The target is a heavy metal translocating P-type ATPase from Gloeothece, possibly a single domain of it: MEYDVVHQVPGRVRYRIPQLAHDPELVENLQFLLGREEYVTEVRIKPFASSLVVSYQTESLSAEKVQTQLENLFKIADLVFPKEVQKKP

The starting binder is an antibody Fv, with VH and VL each numbered sequentially: VH: EVQLVESGGGLVQPGGSLRLSCAASGFTVSDYYIHWVRQAPGKGLEWVARIKSSTGKTRYADSVKGRFTISADTSKNTAYLQMNSLRAEDTAVYYCARINKTDYNPLTGFLYWGQGTLVTVSS VL: DIQMTQSPSSLSASVGDRVTITCRASQDLSVLSGYALAWYQQKPGKAPKLLIYWASTLQSGVPSRFSGSGSGTDFTLTISSLQPEDFATYYCQQYLSIPLTFGQGTKVEIK

Computed backbone of the complex, before any changes:
């Protein structure tokens, strides 16, 4: 999956992910996976803009560790099949 | 009981075509990614392609991209691999496989495999 | 692409021996507080059988003499006391990213 970091500050990062614009299942998978991470405090996805914004805690993980976890999570988003999450936990 | 059964393998000449089937039972094929993995005689395992039939979402290995097409027919609970422009290096046993997922861990590896179907590409 | 390198390519062992097989990934496999790595056993003419997933979680129905360990890029499959039915080829596999890739295999033979 192709992605770029557009902007980042402590506690917030914005990615450009072109696949978001034409893959609604990827949007659902990312919401599911990010919603399970305790270090993540907010997720905003604007599929038409190919935009994902992640807000996260800065107390327990460095920005570099958060970025590594997020980028690996993007890699697995095509392998996750979160049918149960579509109905909200 | 989850089962996957491949069929359609055989002997084909280089440049020829063949369609493999992966008949699924014990689960609905549209609820999972179905994968194809192949193994050349005496060699290791190579991932080939995957599909989620509910969305038509497909991915291919570079070695088969443009020649192979993965598809599914949900009314028959079956996935297919259409193989065109076959080459000698496509000779392999072809498996279909499915990931197991749990509520806790969505990434559990390939738990379910068929028994495989042999494709031989030779003059 | 993530390359998976297994070691050794083959080994000879006796029933009762402890067997260790290693697998190295070209990239860190960390995800969701674990590692996207599986181990498979394959016998001639048969499909691969899942032994271990998430690097260290034993699949249901797999004997407890099999264990997985490791982190990041370096992983190990251990058979604590080799049994006659364990003579097979073993593969590691990353399932972090497409294309999914396997190690080249380790053949465990009777001595």
């Amino acid at each position: 999956m192709e992605y770029d970091v557009v902007h980042q500050v402590p506690g917030r990062v914005r990615y450009r992910i072109p696949q978001l614009a034409h893959d609604p299942e990827l949007v659902e998978n990312l919401q599911f996976l990010l919603g399970r991470e305790e270090y993540v405090t907010e997720v905003r996805i604007k599929p038409f803009a190919s935009s994902l914004v992640v807000s996260y805690q800065t107390e327990s993980l460095s920005a570099e560790k958060v970025q590594t976890q997020l980028e690996n999570l993007f890699k697995i988003a095509d392998l996750v099949f979160p049918k149960e999450v579509q109905k909200k936990p | 009981e989850v089962q996957l059964v491949e069929s359609g393998g055989g002997l084909v000449q280089p440049g020829g075509s063949l369609r493999l089937s992966c008949a699924a039972s014990g689960f609905t094929v549209s609820d999972y990614y179905i994968h194809w993995v192949r193994q050349a005689p005496g060699k290791g395992l190579e991932w080939v392609a995957r599909i989620k039939s509910s969305t038509g979402k497909t991915r291919y290995a570079d070695s088969v991209k443009g020649r192979f097409t993965i598809s599914a027919d949900t009314s028959k609970n079956t996935a297919y691999l259409q193989m065109n422009s076959l080459r000698a290096e496509d000779t392999a046993v072809y498996y279909c496989a499915r990931i197991n997922k749990t509520d806790y861990n969505p990434l559990t590896g390939f738990l379910y495999w068929g028994q495989g179907t042999l494709v031989t590409v030779s003059s | 692409d993530i390359q998976m390198t297994q070691s050794p390519s083959s080994l000879s062992a006796s029933v009762g021996d402890r067997v260790t097989i290693t697998c190295r990934a070209s990239q860190d496999l960390s995800v969701l507080s674990g590692y996207a790595l599986a181990w498979y056993q394959q016998k001639p003419g048969k499909a691969p059988k899942l032994l271990i997933y998430w690097a260290s979680t034993l699949q249901s129905g797999v004997p407890s003499r099999f264990s997985g360990s490791g982190s990041g890029t370096d992983f190990t499959l251990t058979i604590s006391s080799l049994q006659p039915e364990d003579f097979a080829t073993y593969y590691c596999q990353q399932y972090l990213s497409i294309p999914l890739t396997f190690g080249q295999g380790t053949k465990v033979e009777i001595k």

All structures here are computed models of the complex, and all binding outcomes are predictions from them, not measurements.

What is your call on VH Thr55→His: keep, cut, or indifferent? Indifferent; predicted binding is about flat. In CDR-H2, threonine only grazes target Glu25, and histidine does the same. VL Val31 picks up a contact with target Leu73, to no evident benefit. The starting design remains the reference, the best so far against which each mutant is judged.

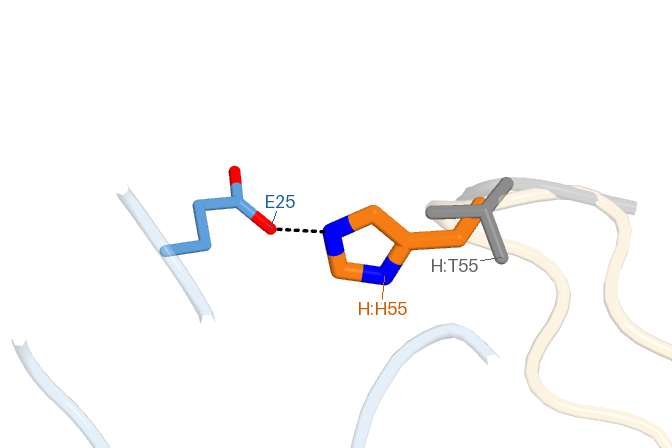
VH Thr55→His beside target Glu25, with the old binder laid onto the new pose, the old side chain gray, the new one orange and the target blue. Dashes in these pictures mark polar contacts in a single prediction; some don't hold up in repeat predictions, and the text doesn't count them.

Good or bad for binding: VH Tyr32→Leu/VL Val31→Gln? Bad, by prediction. VH Tyr32 in CDR-H1 only brushes target Phe81, whereas VL Val31 in CDR-L1 packs against Asn72 and Ile76 on a target helix. A longer, polar glutamine may suit that patch poorly, but the mutant cannot be placed reliably on the target, and either mutation could be responsible.

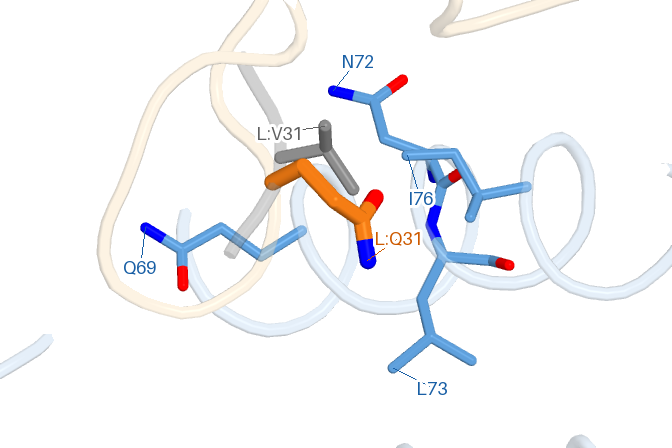
VL Val31→Gln with target Gln69, Asn72, Leu73 and Ile76.

What would you expect from VL Leu32→Ile? Expect weaker binding. This CDR-L1 leucine rests on target Ile76, and with isoleucine no convincing complex emerges. The two side chains match in size and are both hydrophobic, so shape is the likely cause: isoleucine branches closer to the backbone and may crowd the loop.

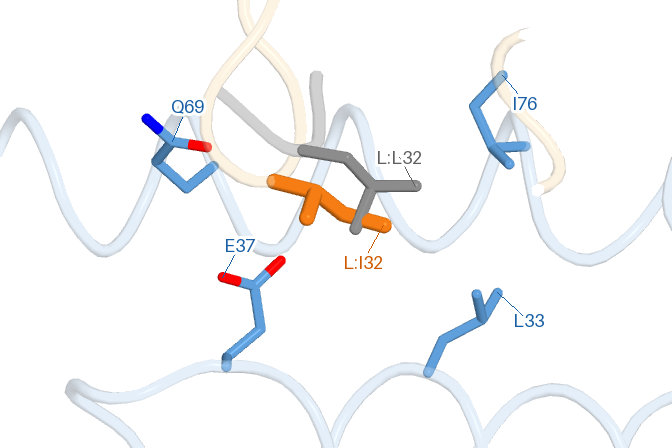
VL Leu32→Ile with target Leu33, Glu37, Gln69 and Ile76.

What does VH Lys101→Asn/VL Val31→His do to affinity? It lowers predicted affinity sharply. In the reference, VH Lys101 in CDR-H3 lies against target Glu84, and VL Val31 against target Asn72 and Ile76. The mutant has no dependable binding geometry. A larger polar residue at VL 31 is again a suspect, though again it is not tested alone.

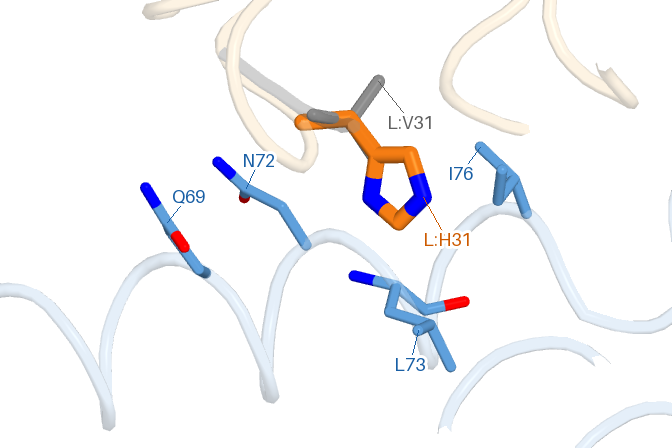
VL Val31→His with target Gln69, Asn72, Leu73 and Ile76.

Could you say whether VH Lys101→Ser/VL Ser30→Leu is a favorable change? Yes, it is predicted to be, and this mutant becomes the reference. VL Leu30 keeps serine's backbone hydrogen bond to target Asn72 and adds packing on target Gln69. Its CDR-L1 neighbors engage too: VL Asp28 meets target Thr68, while VL Val31 and Leu32 reach target Leu73. VH Ser101 gives up the contact with target Glu84. A closer fit of CDR-L1 along the helix plausibly explains the gain, although the VH mutation may contribute.

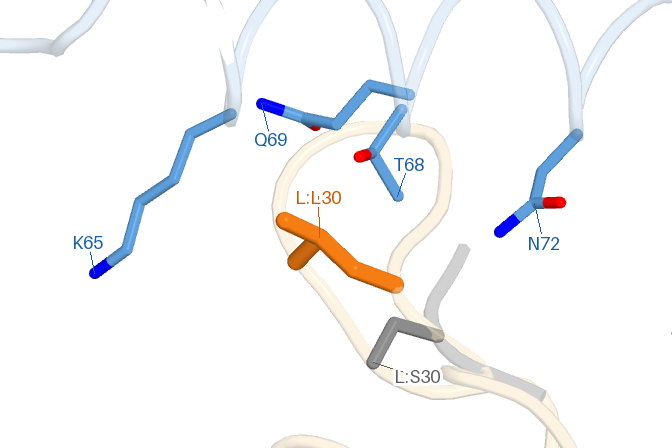
VL Ser30→Leu with target Lys65, Thr68, Gln69 and Asn72.

Were the binder to carry VH Tyr33→Phe/Ile99→Phe/Tyr104→Glu, how would it fare? Likely worse than the reference. In CDR-H1, position 33 moves from packing on target Leu79 and Val80 to target Asp78 and Leu79. In CDR-H3, neither residue at 99 holds a steady contact, and Glu104 makes a backbone hydrogen bond to target Arg36, which tyrosine only skims. VL Asp28, however, loses its hold on target Thr68 and Asn72. That loss may matter, but it cannot be traced to one mutation.

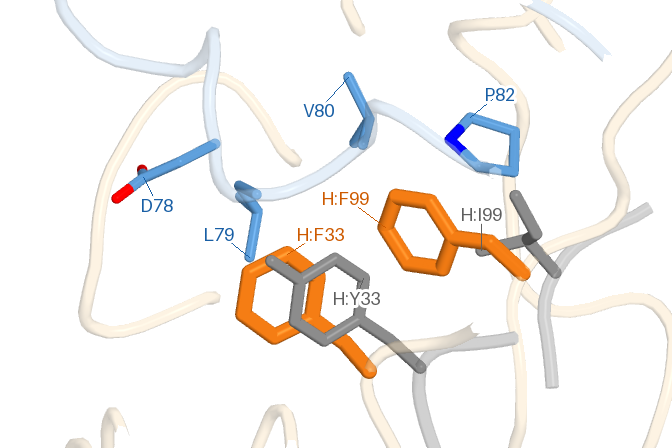
VH Tyr33→Phe/Ile99→Phe with target Asp78, Leu79, Val80 and Pro82.

Keep, cut, or indifferent: VH Tyr33→Arg/VH Tyr104→Phe/VL Asp28→Asn? Cut; modelled binding worsens. VH Arg33 forms a salt bridge with target Asp78 and hydrogen bonds to the target backbone, and VH Phe104 reaches target Lys88 and Pro89. But the binder shifts. VL Asn28 lets go of target Thr68 and Asn72, VL Gln27 and Leu96 lose target Lys75, and VL Ser33 loses its bond to target Gln69. The new VH contacts apparently fail to repay what VL surrenders.

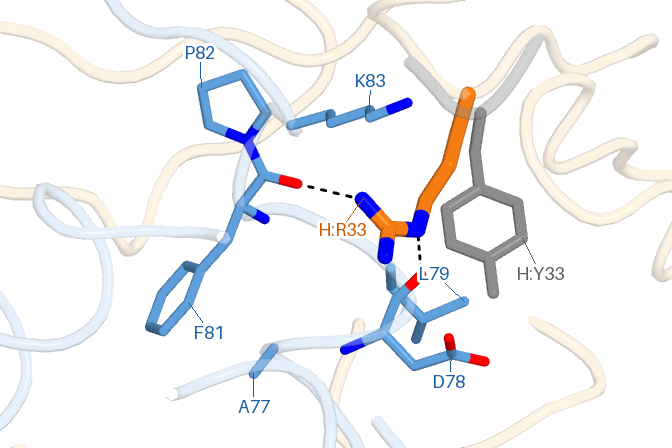
VH Tyr33→Arg with target Asp78, Leu79, Phe81 and Lys83, the old binder laid onto the new pose.

Is VL Leu30→His good or bad for binding? Bad, the prediction says. Histidine retains both the packing on target Gln69 and the backbone bond to target Asn72. The losses fall on its neighbors: VL Asp28 leaves target Thr68, VL Leu32 leaves target Leu73, and VL Ser33 no longer bonds to target Glu37. Leucine seems to seat the whole loop better than the polar ring does.

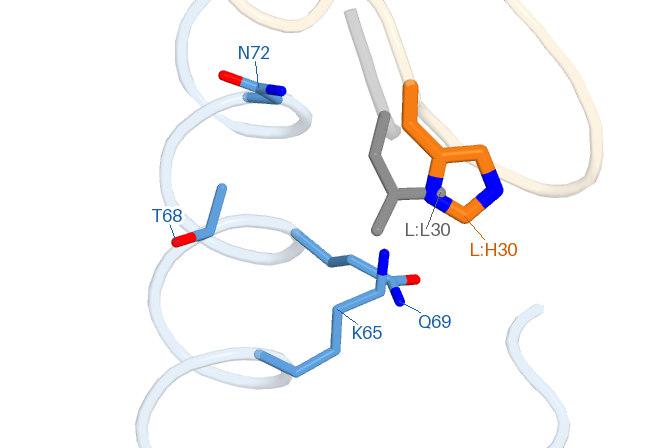
VL Leu30→His with target Lys65, Thr68, Gln69 and Asn72.

What would you expect if VH Thr102→Asn/VL Tyr95→Phe were applied? Expect stronger binding, and both mutations enter the reference. Before and after, VH 102 in CDR-H3 only grazes target Val85, and VL 95 in CDR-L3 only grazes target Ile76 and Leu79. Shedding a hydroxyl near hydrophobic residues can help, but the contacts do not explain this gain.

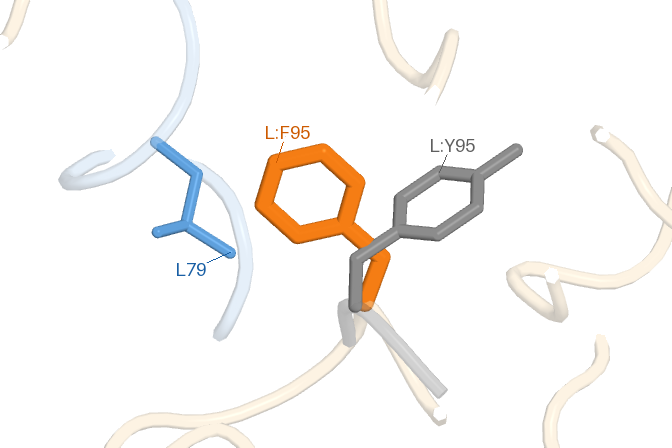
VL Tyr95→Phe beside target Leu79.

What does VH Tyr33→Asp/VL Ser33→Tyr do to affinity? It greatly lowers the computed affinity, leaving no trustworthy complex. VH Tyr33 bonds to the backbone of target Asp78 and covers target Leu79, Val80 and Phe81; aspartate would bring a negative charge to this acidic and hydrophobic stretch. VL Ser33 hydrogen-bonds to target Glu37 and Gln69, where a bulky ring may not fit. Either could do the damage.

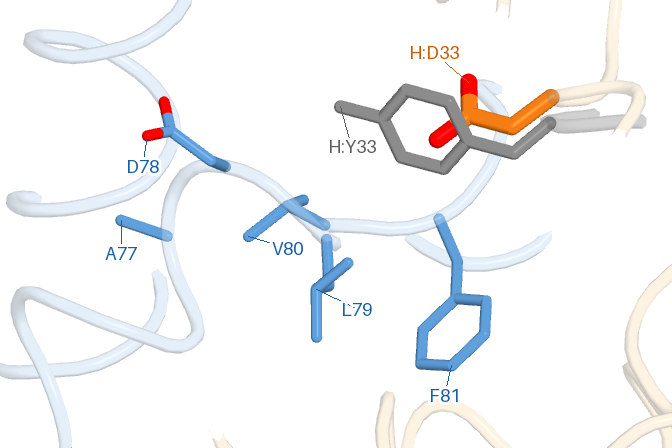
VH Tyr33→Asp with target Asp78, Leu79, Val80 and Phe81.

Would you say VL Val31→Ala is favorable for binding? No, it is predicted to be unfavorable. Valine packs on target Asn72, Leu73 and Ile76, while alanine scarcely reaches the helix. VH Tyr33 also loses its bond to the backbone of target Asp78. As a lone mutation, this suggests that valine's extra carbons fill useful space.

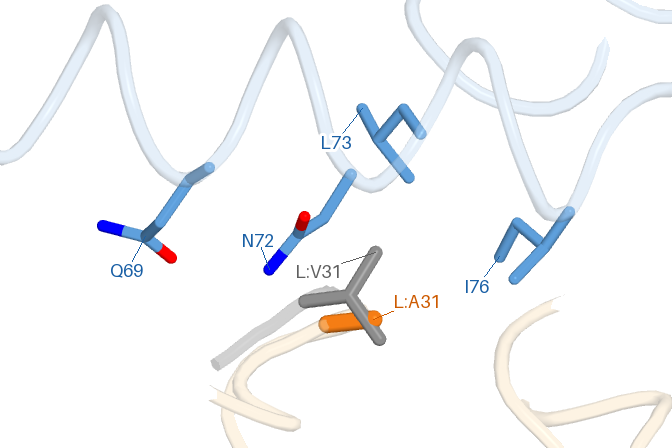
VL Val31→Ala with target Gln69, Asn72, Leu73 and Ile76.

How would a binder carrying VH Ser30→Asn/VL Leu96→Arg fare? Likely far worse than the reference. VH Ser30 in CDR-H1 has only a glancing contact with target Phe81, but VL Leu96 in CDR-L3 sits on target Asn72, Lys75 and Ile76. Arginine would put a positive charge beside that lysine and over a hydrophobic surface. It is the likelier culprit, though the mutations come together and the mutant's placement is uncertain.

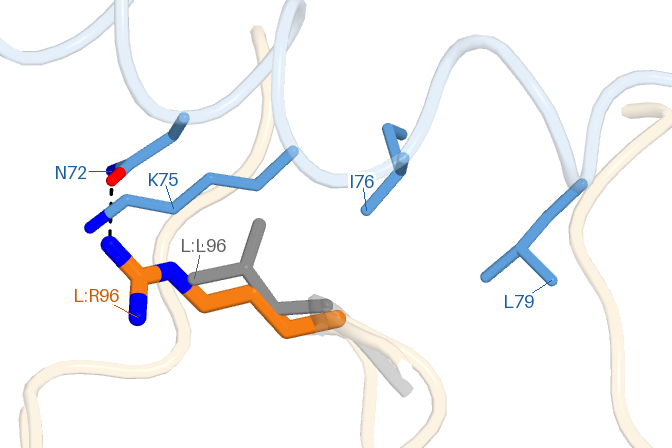
VL Leu96→Arg with target Asn72, Lys75, Ile76 and Leu79.

Your call on VH Asp103→Ser/VL Leu32→Pro: keep, cut, or indifferent? Cut; predicted binding worsens severely. VH Asp103 in CDR-H3 pairs backbone to backbone with target Val85, and VL Leu32 packs on target Leu33, Glu37 and Ile76. Serine could in principle keep a backbone bond, whereas proline shortens the reach and constrains the loop. With no reliable model of this double mutant, blaming proline remains an inference.

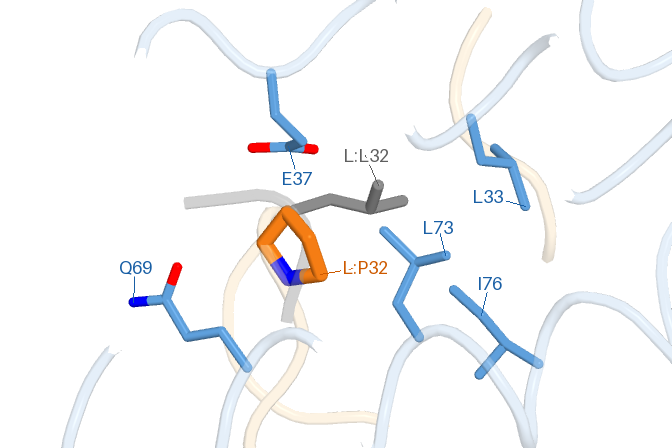
VL Leu32→Pro with target Leu33, Glu37, Leu73 and Ile76.

Good or bad for binding: VL Ser97→Gly/Ile98→Gly/Leu100→Ala? Good, by prediction, and all three are carried forward. In CDR-L3, position 97 loosens its contact with target Lys75, and positions 98 and 100 release target Leu79. In exchange, VH Arg50 packs on that leucine, VH Lys52 bonds to the backbone of target Val80, and VH Tyr104 settles on target Arg36. Some other contacts lapse, including VH Arg50's bond to the backbone of target Asp78. A trimmer loop may let VH sit better, though no single mutation can be credited.

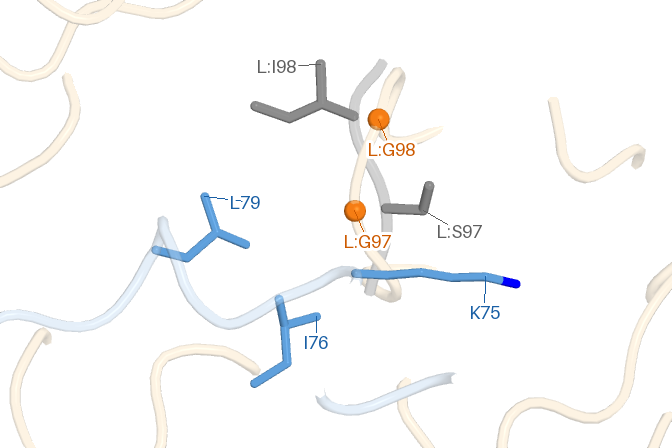
VL Ser97→Gly/Ile98→Gly with target Lys75, Ile76 and Leu79.

What would you expect of VH Tyr33→Val? Expect stronger binding; valine joins the reference. It gives up tyrosine's packing and hydrogen bond at target Asp78 but still rests on target Leu79 and Phe81. That bond appears dispensable in this setting, and a compact hydrophobic side chain may fit the patch more comfortably.

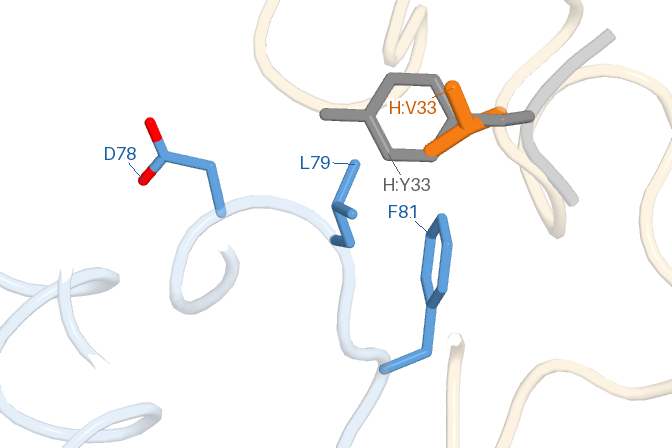
VH Tyr33→Val with target Asp78, Leu79 and Phe81.

What does VH Thr55→Ala/VH Tyr104→Asn/VL Leu32→Ile do to affinity? It lowers modelled affinity steeply. VH Ala55 loses most of threonine's contact with target Glu25, while VH Asn104 stays on target Arg36 and adds a backbone bond. VL Ile32 still meets target Ile76, but adjacent VL Ser33 loses its bond to target Glu37. Isoleucine is unfavorable alone in the starting design and probably contributes, yet these modest changes do not fully explain so large a drop.

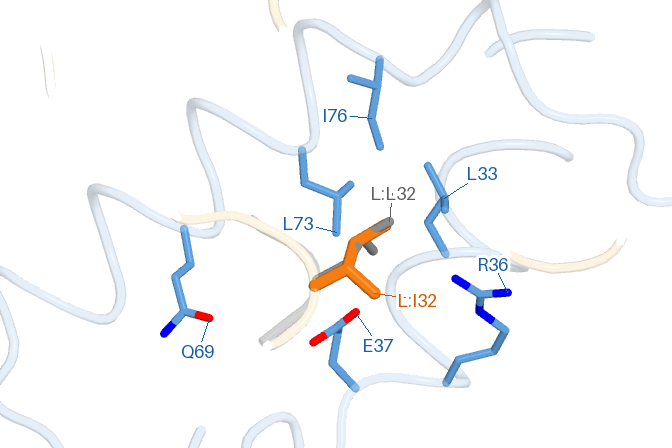
VL Leu32→Ile with target Leu33, Arg36, Glu37 and Ile76.

Could you say whether VH Tyr104→Glu/Leu107→Trp is favorable? No, it is predicted to be highly unfavorable. In CDR-H3, Tyr104 lies on target Arg36 and Leu107 on target Ile76, and the mutant yields no credible complex. Glutamate might pair with the arginine but sacrifices the ring, while tryptophan may overcrowd a spot shared with CDR-L1. The two effects cannot be separated.

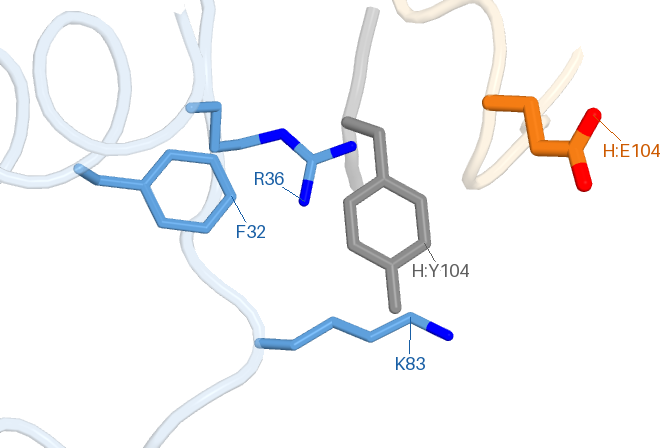
VH Tyr104→Glu with target Phe32, Arg36 and Lys83, the mutant laid onto the reference's pose.

The best design overall carries VH Tyr33→Val/Lys101→Ser/Thr102→Asn and VL Ser30→Leu/Tyr95→Phe/Ser97→Gly/Ile98→Gly/Leu100→Ala. Its interface is confidently modelled, and it is predicted to bind far better than the starting design.

Its sequence is: VH: EVQLVESGGGLVQPGGSLRLSCAASGFTVSDYVIHWVRQAPGKGLEWVARIKSSTGKTRYADSVKGRFTISADTSKNTAYLQMNSLRAEDTAVYYCARINSNDYNPLTGFLYWGQGTLVTVSS VL: DIQMTQSPSSLSASVGDRVTITCRASQDLLVLSGYALAWYQQKPGKAPKLLIYWASTLQSGVPSRFSGSGSGTDFTLTISSLQPEDFATYYCQQFLGGPATFGQGTKVEIK

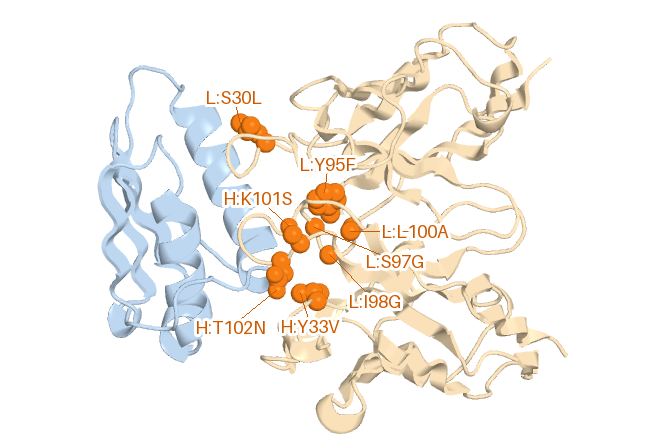
The whole final complex, with the target pale blue, the binder pale orange and the side chains that differ from the start as orange spheres.

The predictions favor a binder that lays medium-sized aliphatic side chains along the target's helical stretch from Lys65 to Leu79. CDR-L1 is central, with VL Leu30 on target Lys65 and Gln69, VL Val31 on target Asn72, Leu73 and Ile76, and VL Leu32 on target Ile76. VL Leu96 and VH Leu107 complete this cluster, while VH Val33 and Pro106 cover target Leu79 to Phe81. Small residues at VL 97, 98 and 100 are favored as a group.

Polar contacts surround this core. The CDR-L1 backbone bonds to target Asn72, VL Ser33 to target Glu37, VL Gln27 to target Lys75, and VH Lys52 to the target backbone at Asp78 and Val80. VH Lys57 and Arg59, though never varied, form salt bridges with target Asp23 and Asp78, and VH Tyr104 lies on target Arg36.

The predictions argue most directly against histidine at VL 30, alanine at VL 31 and isoleucine at VL 32. Less certainly, because the mutations come in combination, they disfavor larger polar residues at VL 31, proline at VL 32, charge at VH 33, VH 104 or VL 96, and bulky rings at VL 33 or VH 107. New contacts elsewhere appear to be a poor trade if they pull CDR-L1 off the helix.